# A minibinder against a CopG family transcriptional regulator

The starting design was a 64-residue minibinder that laid its third strand alongside a strand of the target, a CopG family transcriptional regulator from the Terrabacteria group (possibly one domain of it).

Target: MAETEKLTINLSIMDLGQIDLLVEEGFYTNRTDMIRTAIRRELSRHDEVIKQSTVRLNMVMGVLVYTKDGLEKRLAKGEKLKIRVVGMLVIANDVPAELADATIESVVVLGSFRASKAVKEVLADRIK

Starting design: MKRAKYITLKINGEELSFEAILEEIDGEEIMNIKMKEFTEKQRKLLWKYIEENFDDFRKYLKSN

A model of the two together, with the target as the first chain:
């Protein structure tokens, strides 16, 4: 099963009406079927650009390091982090678990995540 | 702060040359490691090296 994420968008009443007509006439199983098919078709039209961009992303490895000093500045601003990294995420060893807990809302890492045991434990239910 | 280093490593007899760009902003460090014209084997080799030697690698990038 491919991983999916929910997207909420507004479409014009005219477009929805036309989509519903196509579903009623049996061209598509439902609205979702029509919409996904249209998106796949548009993405296919740009396939060469998308492939080139994907190759470029695979040619670059990103490493993101958060230190105690950096997270303390985020805490002072009242900011919470939604971290998304393709590569390596490092929470420096000087970061106490309480600081990570207070400053990090969610973590998505495609690759490696390095942190102390205490930090990993406090973030365990936020790692997706 | 932003600086680039051009690095050549020899790993298991394989010579790997790449650019690493370190950016430091408010206690956040971003390292972009550009593996131009690397094969998949070469990318995996460098990735494993960096994972296994991260503290030394980070120290090297941060030094002058």

All structures and effects on binding described here were computed, and none was measured. Target residues are labelled as such, and all others belong to the binder.

Glu29, Met31, Ile33 and Met35 made backbone hydrogen bonds with target Val65, Val63, Met61 and Met59, respectively. From the binder's helix, Trp47, Ile50 and Phe54 covered a nonpolar patch around target Met61, Val63 and Met88. Each variant was built on and compared with the best design so far, called the reference.

## The paired strand and adjoining helix

The first variant put isoleucine in place of both Met31, which paired with and lay against target Val63, and Arg43, which grazed target Asn58. The predicted effect was large and positive, and this became the reference. Ile31 kept the same contacts, Ile43 settled against target Leu57 and Met59, and the Glu37 backbone gained hydrogen bonds to target Arg56, Leu57 and Asn58. Nonpolar packing may have helped extend the strand pairing, though neither change was tested alone.

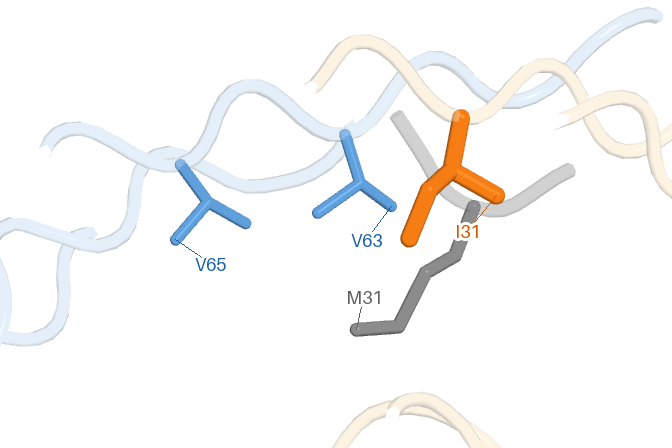
Isoleucine in place of Met31 near target Val63 and Val65, with the old side chain gray, the new one orange and target residues blue. Throughout, dashed lines are the polar contacts of just the one model drawn; some don't hold up in repeat predictions, and the text doesn't count them.

Next came methionine in place of Ile31, against target Val63, and tyrosine in place of Arg58, which brushed target Val65 and Thr67. The pair was computed to be strongly unfavorable. Met31 held the same contacts and Tyr58 leaned on target Val65, but Ile30 and Ile50 lost their packing on target Leu64 and Met61. Giving up isoleucine's preference for strands may have contributed.

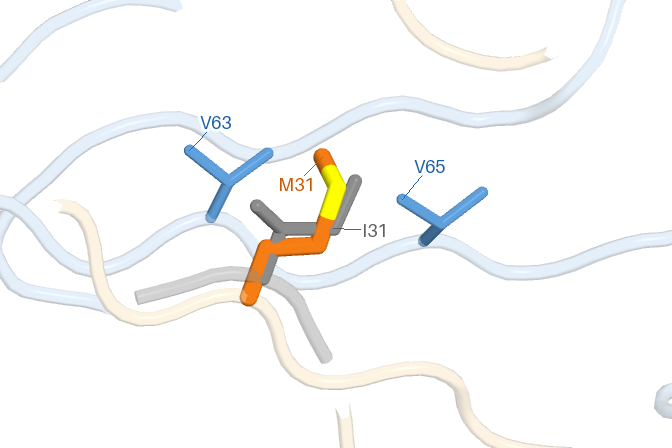
Methionine in place of Ile31, beside target Val63 and Val65.

Leucine in place of Glu40, which contacted target Gln52 and lay near target Glu48, was combined with valine in place of Ile50, which rested on target Met61. This was expected to enhance affinity, and both changes entered the reference. Leu40 kept the packing and backbone bond with target Gln52, and Val50 still reached target Met61. Relief of repulsion between the glutamates is a plausible reason, although valine's share is unknown.

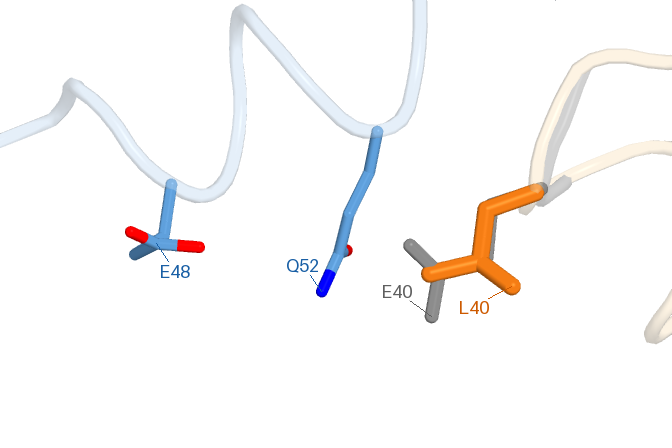
Leucine in place of Glu40, with target Glu48 and Gln52.

Another variant carried leucine in place of Ile33, the partner of target Met61, and glutamate in place of Lys36, which skimmed target Leu57 and Asn58. It was predicted to weaken binding greatly. Local contacts persisted, but Gln42 lost its hydrogen bond to target Arg56, and Trp47 traded target Met59 and Val86 for target Gly111 and Ser112. Altered shape or charge on the strand may have disturbed the helix.

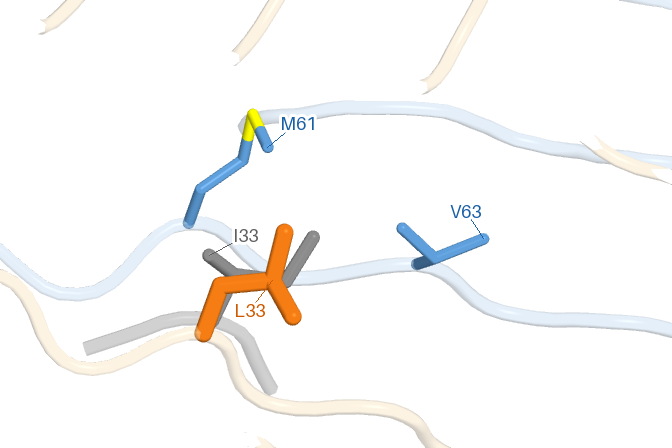
Leucine in place of Ile33, near target Met61 and Val63.

## The loop and the length of the strand

Tyrosine went in place of Gly27, whose backbone bonded to target Thr67, and asparagine in place of Glu29, which paired with target Val65. By the model, this variant was far less likely to bind. It could not be placed reliably on the target. The loop may depend on glycine's flexibility, and asparagine generally suits strands poorly.

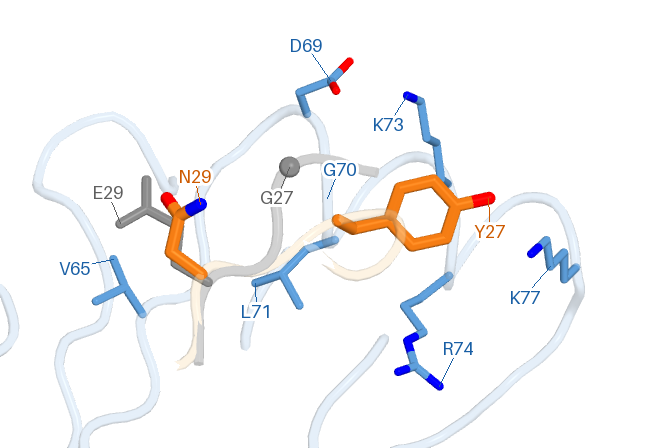
Tyrosine in place of Gly27 and asparagine in place of Glu29, laid onto the reference pose, with target Val65, Asp69, Gly70, Leu71, Lys73, Arg74 and Lys77.

Aspartate in place of Met35, which nestled against target Met59 and Met61, came with leucine in place of Phe38, the backbone partner of target Leu57. The predicted effect was strongly negative. Both positions lost their backbone bonds and only grazed target Val60. A charge probably fitted badly among the methionines, though the leucine may also have mattered.

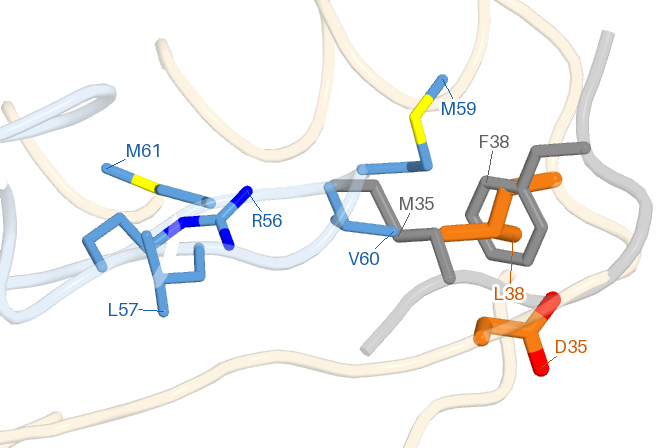
Aspartate in place of Met35 and leucine in place of Phe38, with target Arg56, Leu57, Met59, Val60 and Met61.

Valine was tried in place of Asn32, which lay on target Val60, with glutamine in place of Lys36, at the fringe of target Leu57 and Asn58. Affinity was expected to fall sharply. No dependable bound arrangement emerged, so contacts could not explain the loss.

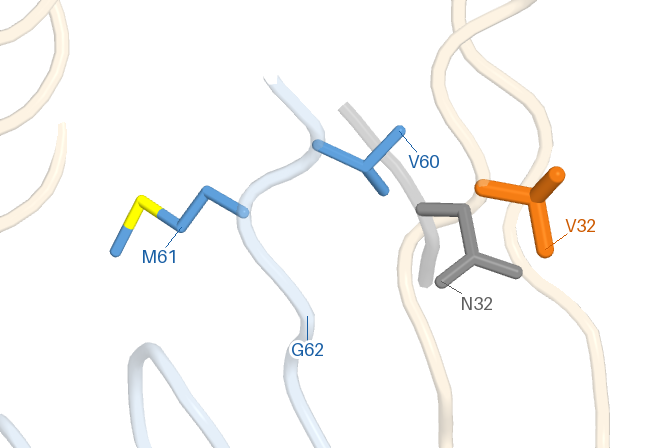
Valine in place of Asn32, laid onto the reference pose, with target Val60, Met61 and Gly62.

Threonine in place of Gly27, bonded to target Thr67, accompanied glutamine in place of Leu40, against target Gln52. The combination was computed to be highly unfavorable. Gln40 preserved its contacts, while Thr27 left target Thr67 for target Gly70, Lys73 and Arg74, and Asp26 lost its salt bridge to target Lys73. The new loop contacts apparently did not repay those given up.

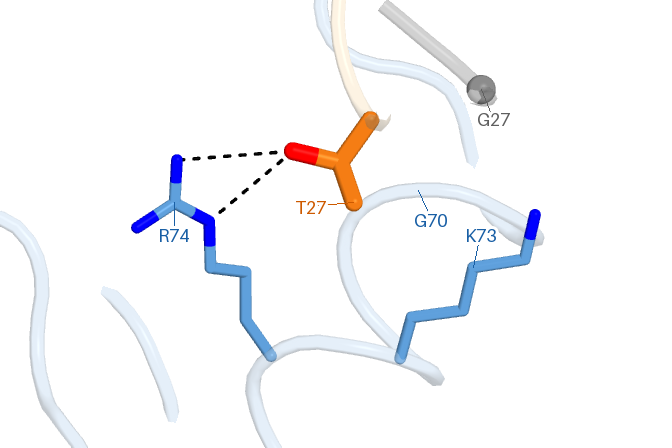
Threonine in place of Gly27, with the reference laid onto the new pose, near target Gly70, Lys73 and Arg74.

The next variant had isoleucine in place of Arg3, which had no lasting target contact, and leucine in place of Ile30, which sat against target Leu64. Predicted binding weakened greatly. Leu30 lost that packing and merely brushed target Val63, while Ile3 stayed clear of the interface. Side-chain branching at position 30 may matter, but an effect of Ile3 on the fold cannot be excluded.

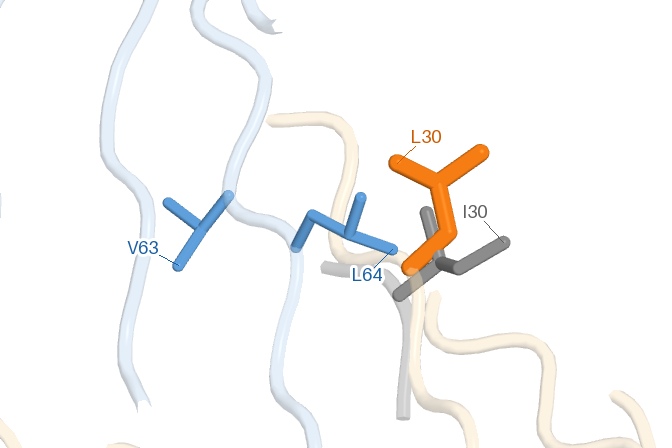
Leucine in place of Ile30, beside target Val63 and Leu64.

Valine in place of Ile31, on target Val63, was joined by isoleucine in place of Phe38, paired with target Leu57. The model made binding much less likely and left the binder's placement uncertain. Both new residues favor strands, which suggests that strand preference alone was not enough.

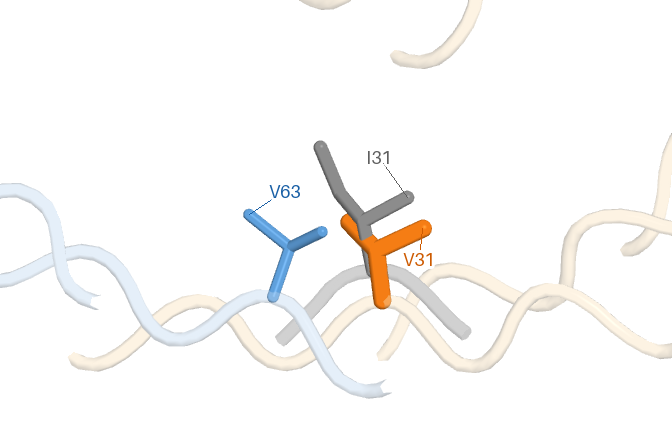
Valine in place of Ile31, with target Val63.

## Polar contacts around the rim

Leucine went in place of Glu28, which lay on target Tyr66 and formed a salt bridge with target Arg74, and methionine in place of Gln42, hydrogen-bonded to target Arg56. The predicted effect was negative. The binder shifted, with Leu28 against target Leu64 and Tyr66 and Met42 lacking a stable partner. Added nonpolar contact seemingly could not replace the polar links.

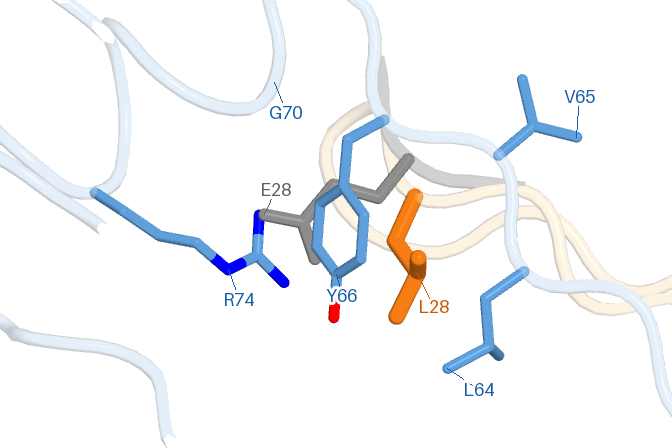
Leucine in place of Glu28, with target Leu64, Val65, Tyr66, Gly70 and Arg74.

Arginine in place of Met35, against target Met59 and Met61, was paired with tyrosine in place of Gln42, the partner of target Arg56. This was expected to reduce affinity substantially. In a shifted pose, Arg35 made its backbone bond with target Asn58 instead of target Met59, and Tyr42 found no lasting contact. As with aspartate, a charge at position 35 probably suited the nonpolar patch poorly.

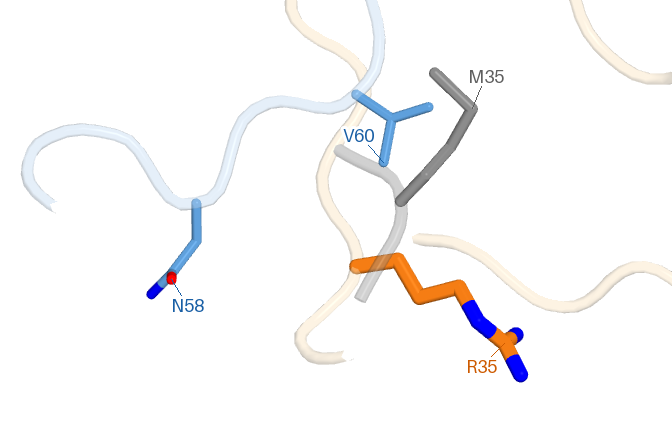
Arginine in place of Met35, with the reference laid onto the new pose, near target Asn58 and Val60.

On the helix, tyrosine was put in place of Arg58, which now grazed only target Val65, and alanine in place of Lys59, which had no regular partner. The result was computed to be very unfavorable. Tyr58 rested on target Val65, but Asp26 lost target Lys73 and Gly27 lost a hydrogen bond to target Thr67. That bond had also vanished in the earlier Tyr58 variant, hinting that the ring unsettled the loop.

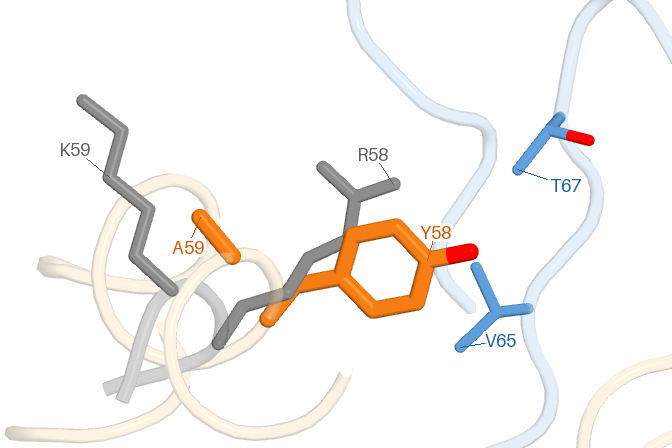
Tyrosine in place of Arg58 and alanine in place of Lys59, with target Val65 and Thr67.

Asparagine in place of Asp26 and aspartate in place of Glu28 altered the salt-bridge partners of target Lys73 and Arg74, respectively. Binding was predicted to be far weaker. Asp28 kept its bridge, whereas Asn26 only lay against target Lys73. The binder shifted and Met35 parted from target Met59, so charge and reach here may help align the whole strand.

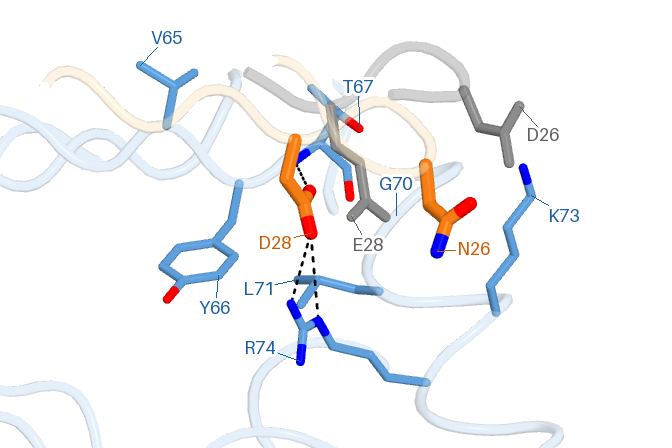
Aspartate in place of Glu28 and asparagine in place of Asp26, with the reference laid onto the new pose, near target Tyr66, Thr67, Gly70, Lys73 and Arg74.

## The strand's ends and center

Tryptophan in place of Phe38, paired with target Leu57, came with serine in place of Leu40, on target Gln52. A large negative effect was predicted, and the model settled on no trustworthy pose. Extra bulk at position 38 or lost packing at 40 could have been responsible.

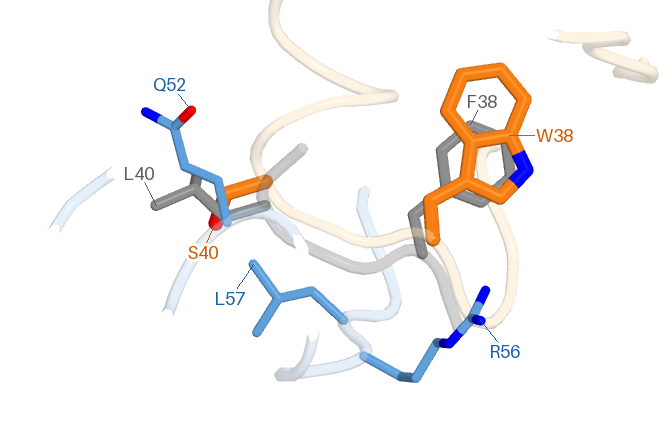
Serine in place of Leu40 and tryptophan in place of Phe38, with target Gln52, Arg56 and Leu57.

Tyrosine was tried in place of Glu28, which engaged target Tyr66 and Arg74, with arginine in place of Lys36, loosely touching target Leu57 and Asn58. Expected affinity dropped steeply. Arg36 remained peripheral, and Tyr28 lay on target Leu64 and Tyr66 without a salt bridge, while Ile30 lost target Leu64. As with leucine, removing the acid at position 28 may have been costly.

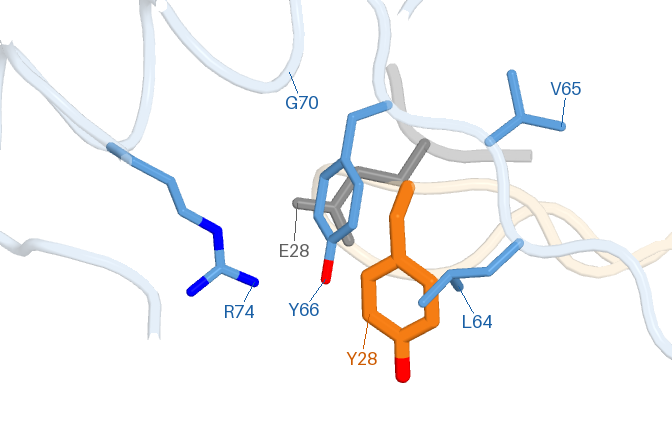
Tyrosine in place of Glu28, with target Leu64, Val65, Tyr66, Gly70 and Arg74.

Arginine in place of Glu29, against target Val65, was combined with tryptophan in place of Glu52, which just reached target Arg114. This variant was far less likely to bind, by the model. Its position on the target was unresolved, leaving no contacts to explain the result.

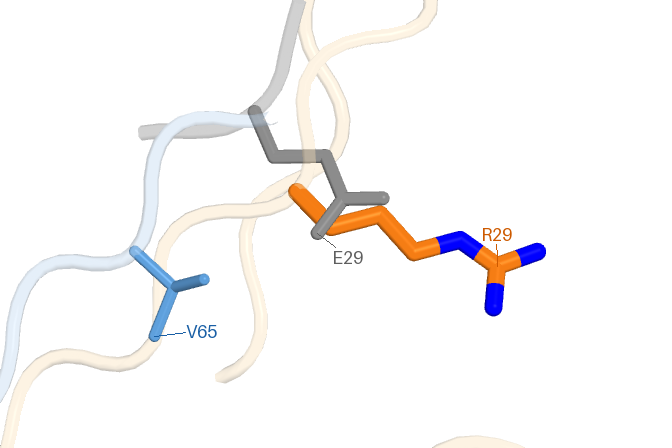
Arginine in place of Glu29, beside target Val65.

Leucine went in place of Phe38 and phenylalanine in place of Leu40, the backbone partners of target Leu57 and Gln52. The exchange was computed to be strongly unfavorable. Both backbone bonds survived, Phe40 additionally reached target Leu57, and Trp47 lost target Val86. These small differences did not account for so large an effect.

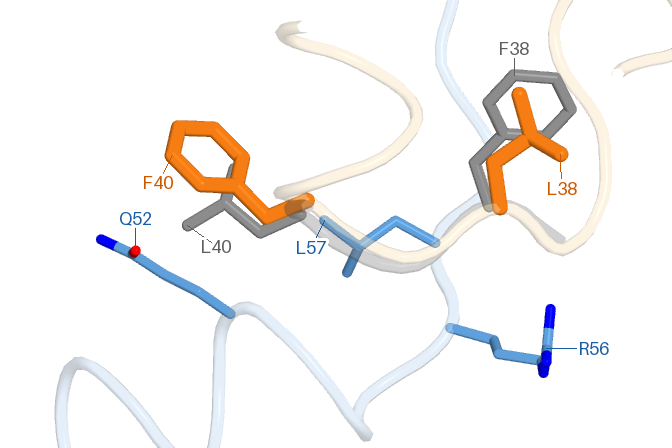
Phenylalanine in place of Leu40 and leucine in place of Phe38, with target Gln52, Arg56 and Leu57.

Valine in place of Ile33, on target Met61, accompanied asparagine in place of Lys36, at the edge of target Leu57 and Asn58. The pair was predicted to weaken binding. Asn36 stayed marginal, Val33 kept its backbone bond but lost its packing, and Asp26 separated from target Lys73. Valine was probably too short to cover the methionine.

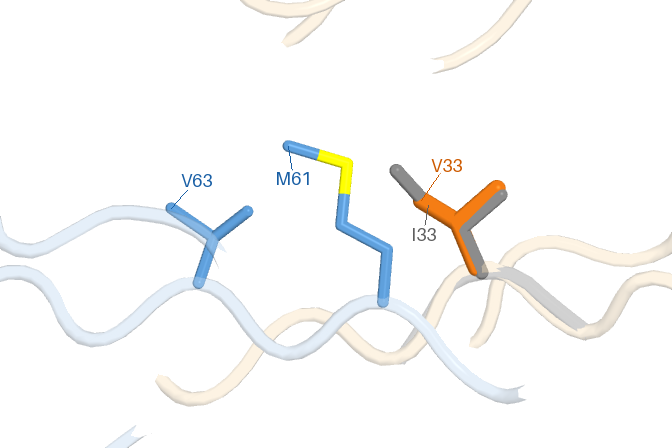
Valine in place of Ile33, near target Met61 and Val63.

## The whole interface

The best design carried isoleucine in place of Met31 and Arg43, leucine in place of Glu40 and valine in place of Ile50. It was predicted to bind far better than the start, with a confidently modelled interface.

Final design: MKRAKYITLKINGEELSFEAILEEIDGEEIINIKMKEFTLKQIKLLWKYVEENFDDFRKYLKSN

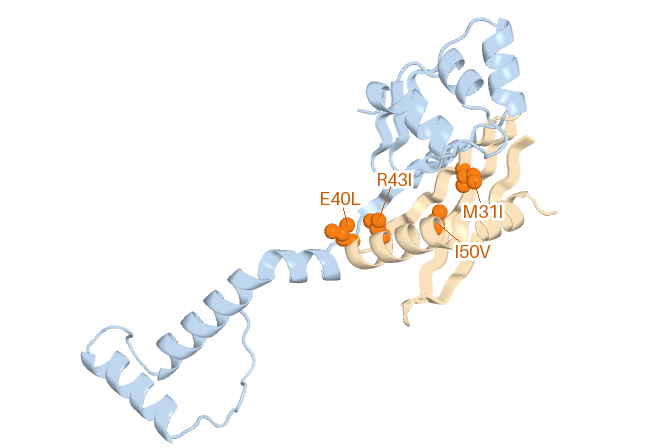
The final complex, with the target pale blue, the binder pale orange and side chains that differ from the start as orange spheres.

The predictions favored a binder strand paired along target Leu57 to Thr67, with nonpolar side chains of suitable shape at Ile30, Ile31, Ile33 and Met35, and with Phe38 retained. On the helix, they favored nonpolar Ile43, Trp47, Val50 and Phe54 over the target's methionine- and valine-rich face, and uncharged Leu40 near target Glu48. Around the rim, they favored acidic Asp26 and Glu28 facing target Lys73 and Arg74, flexible Gly27 between them, and polar Gln42 facing target Arg56.

They disfavored charge at position 35, larger residues at 27, tyrosine at 58 and trading salt bridges for nonpolar contact. Even conservative swaps along the strand fared poorly. Because every variant carried a pair of changes, each preference at a single position remains an inference.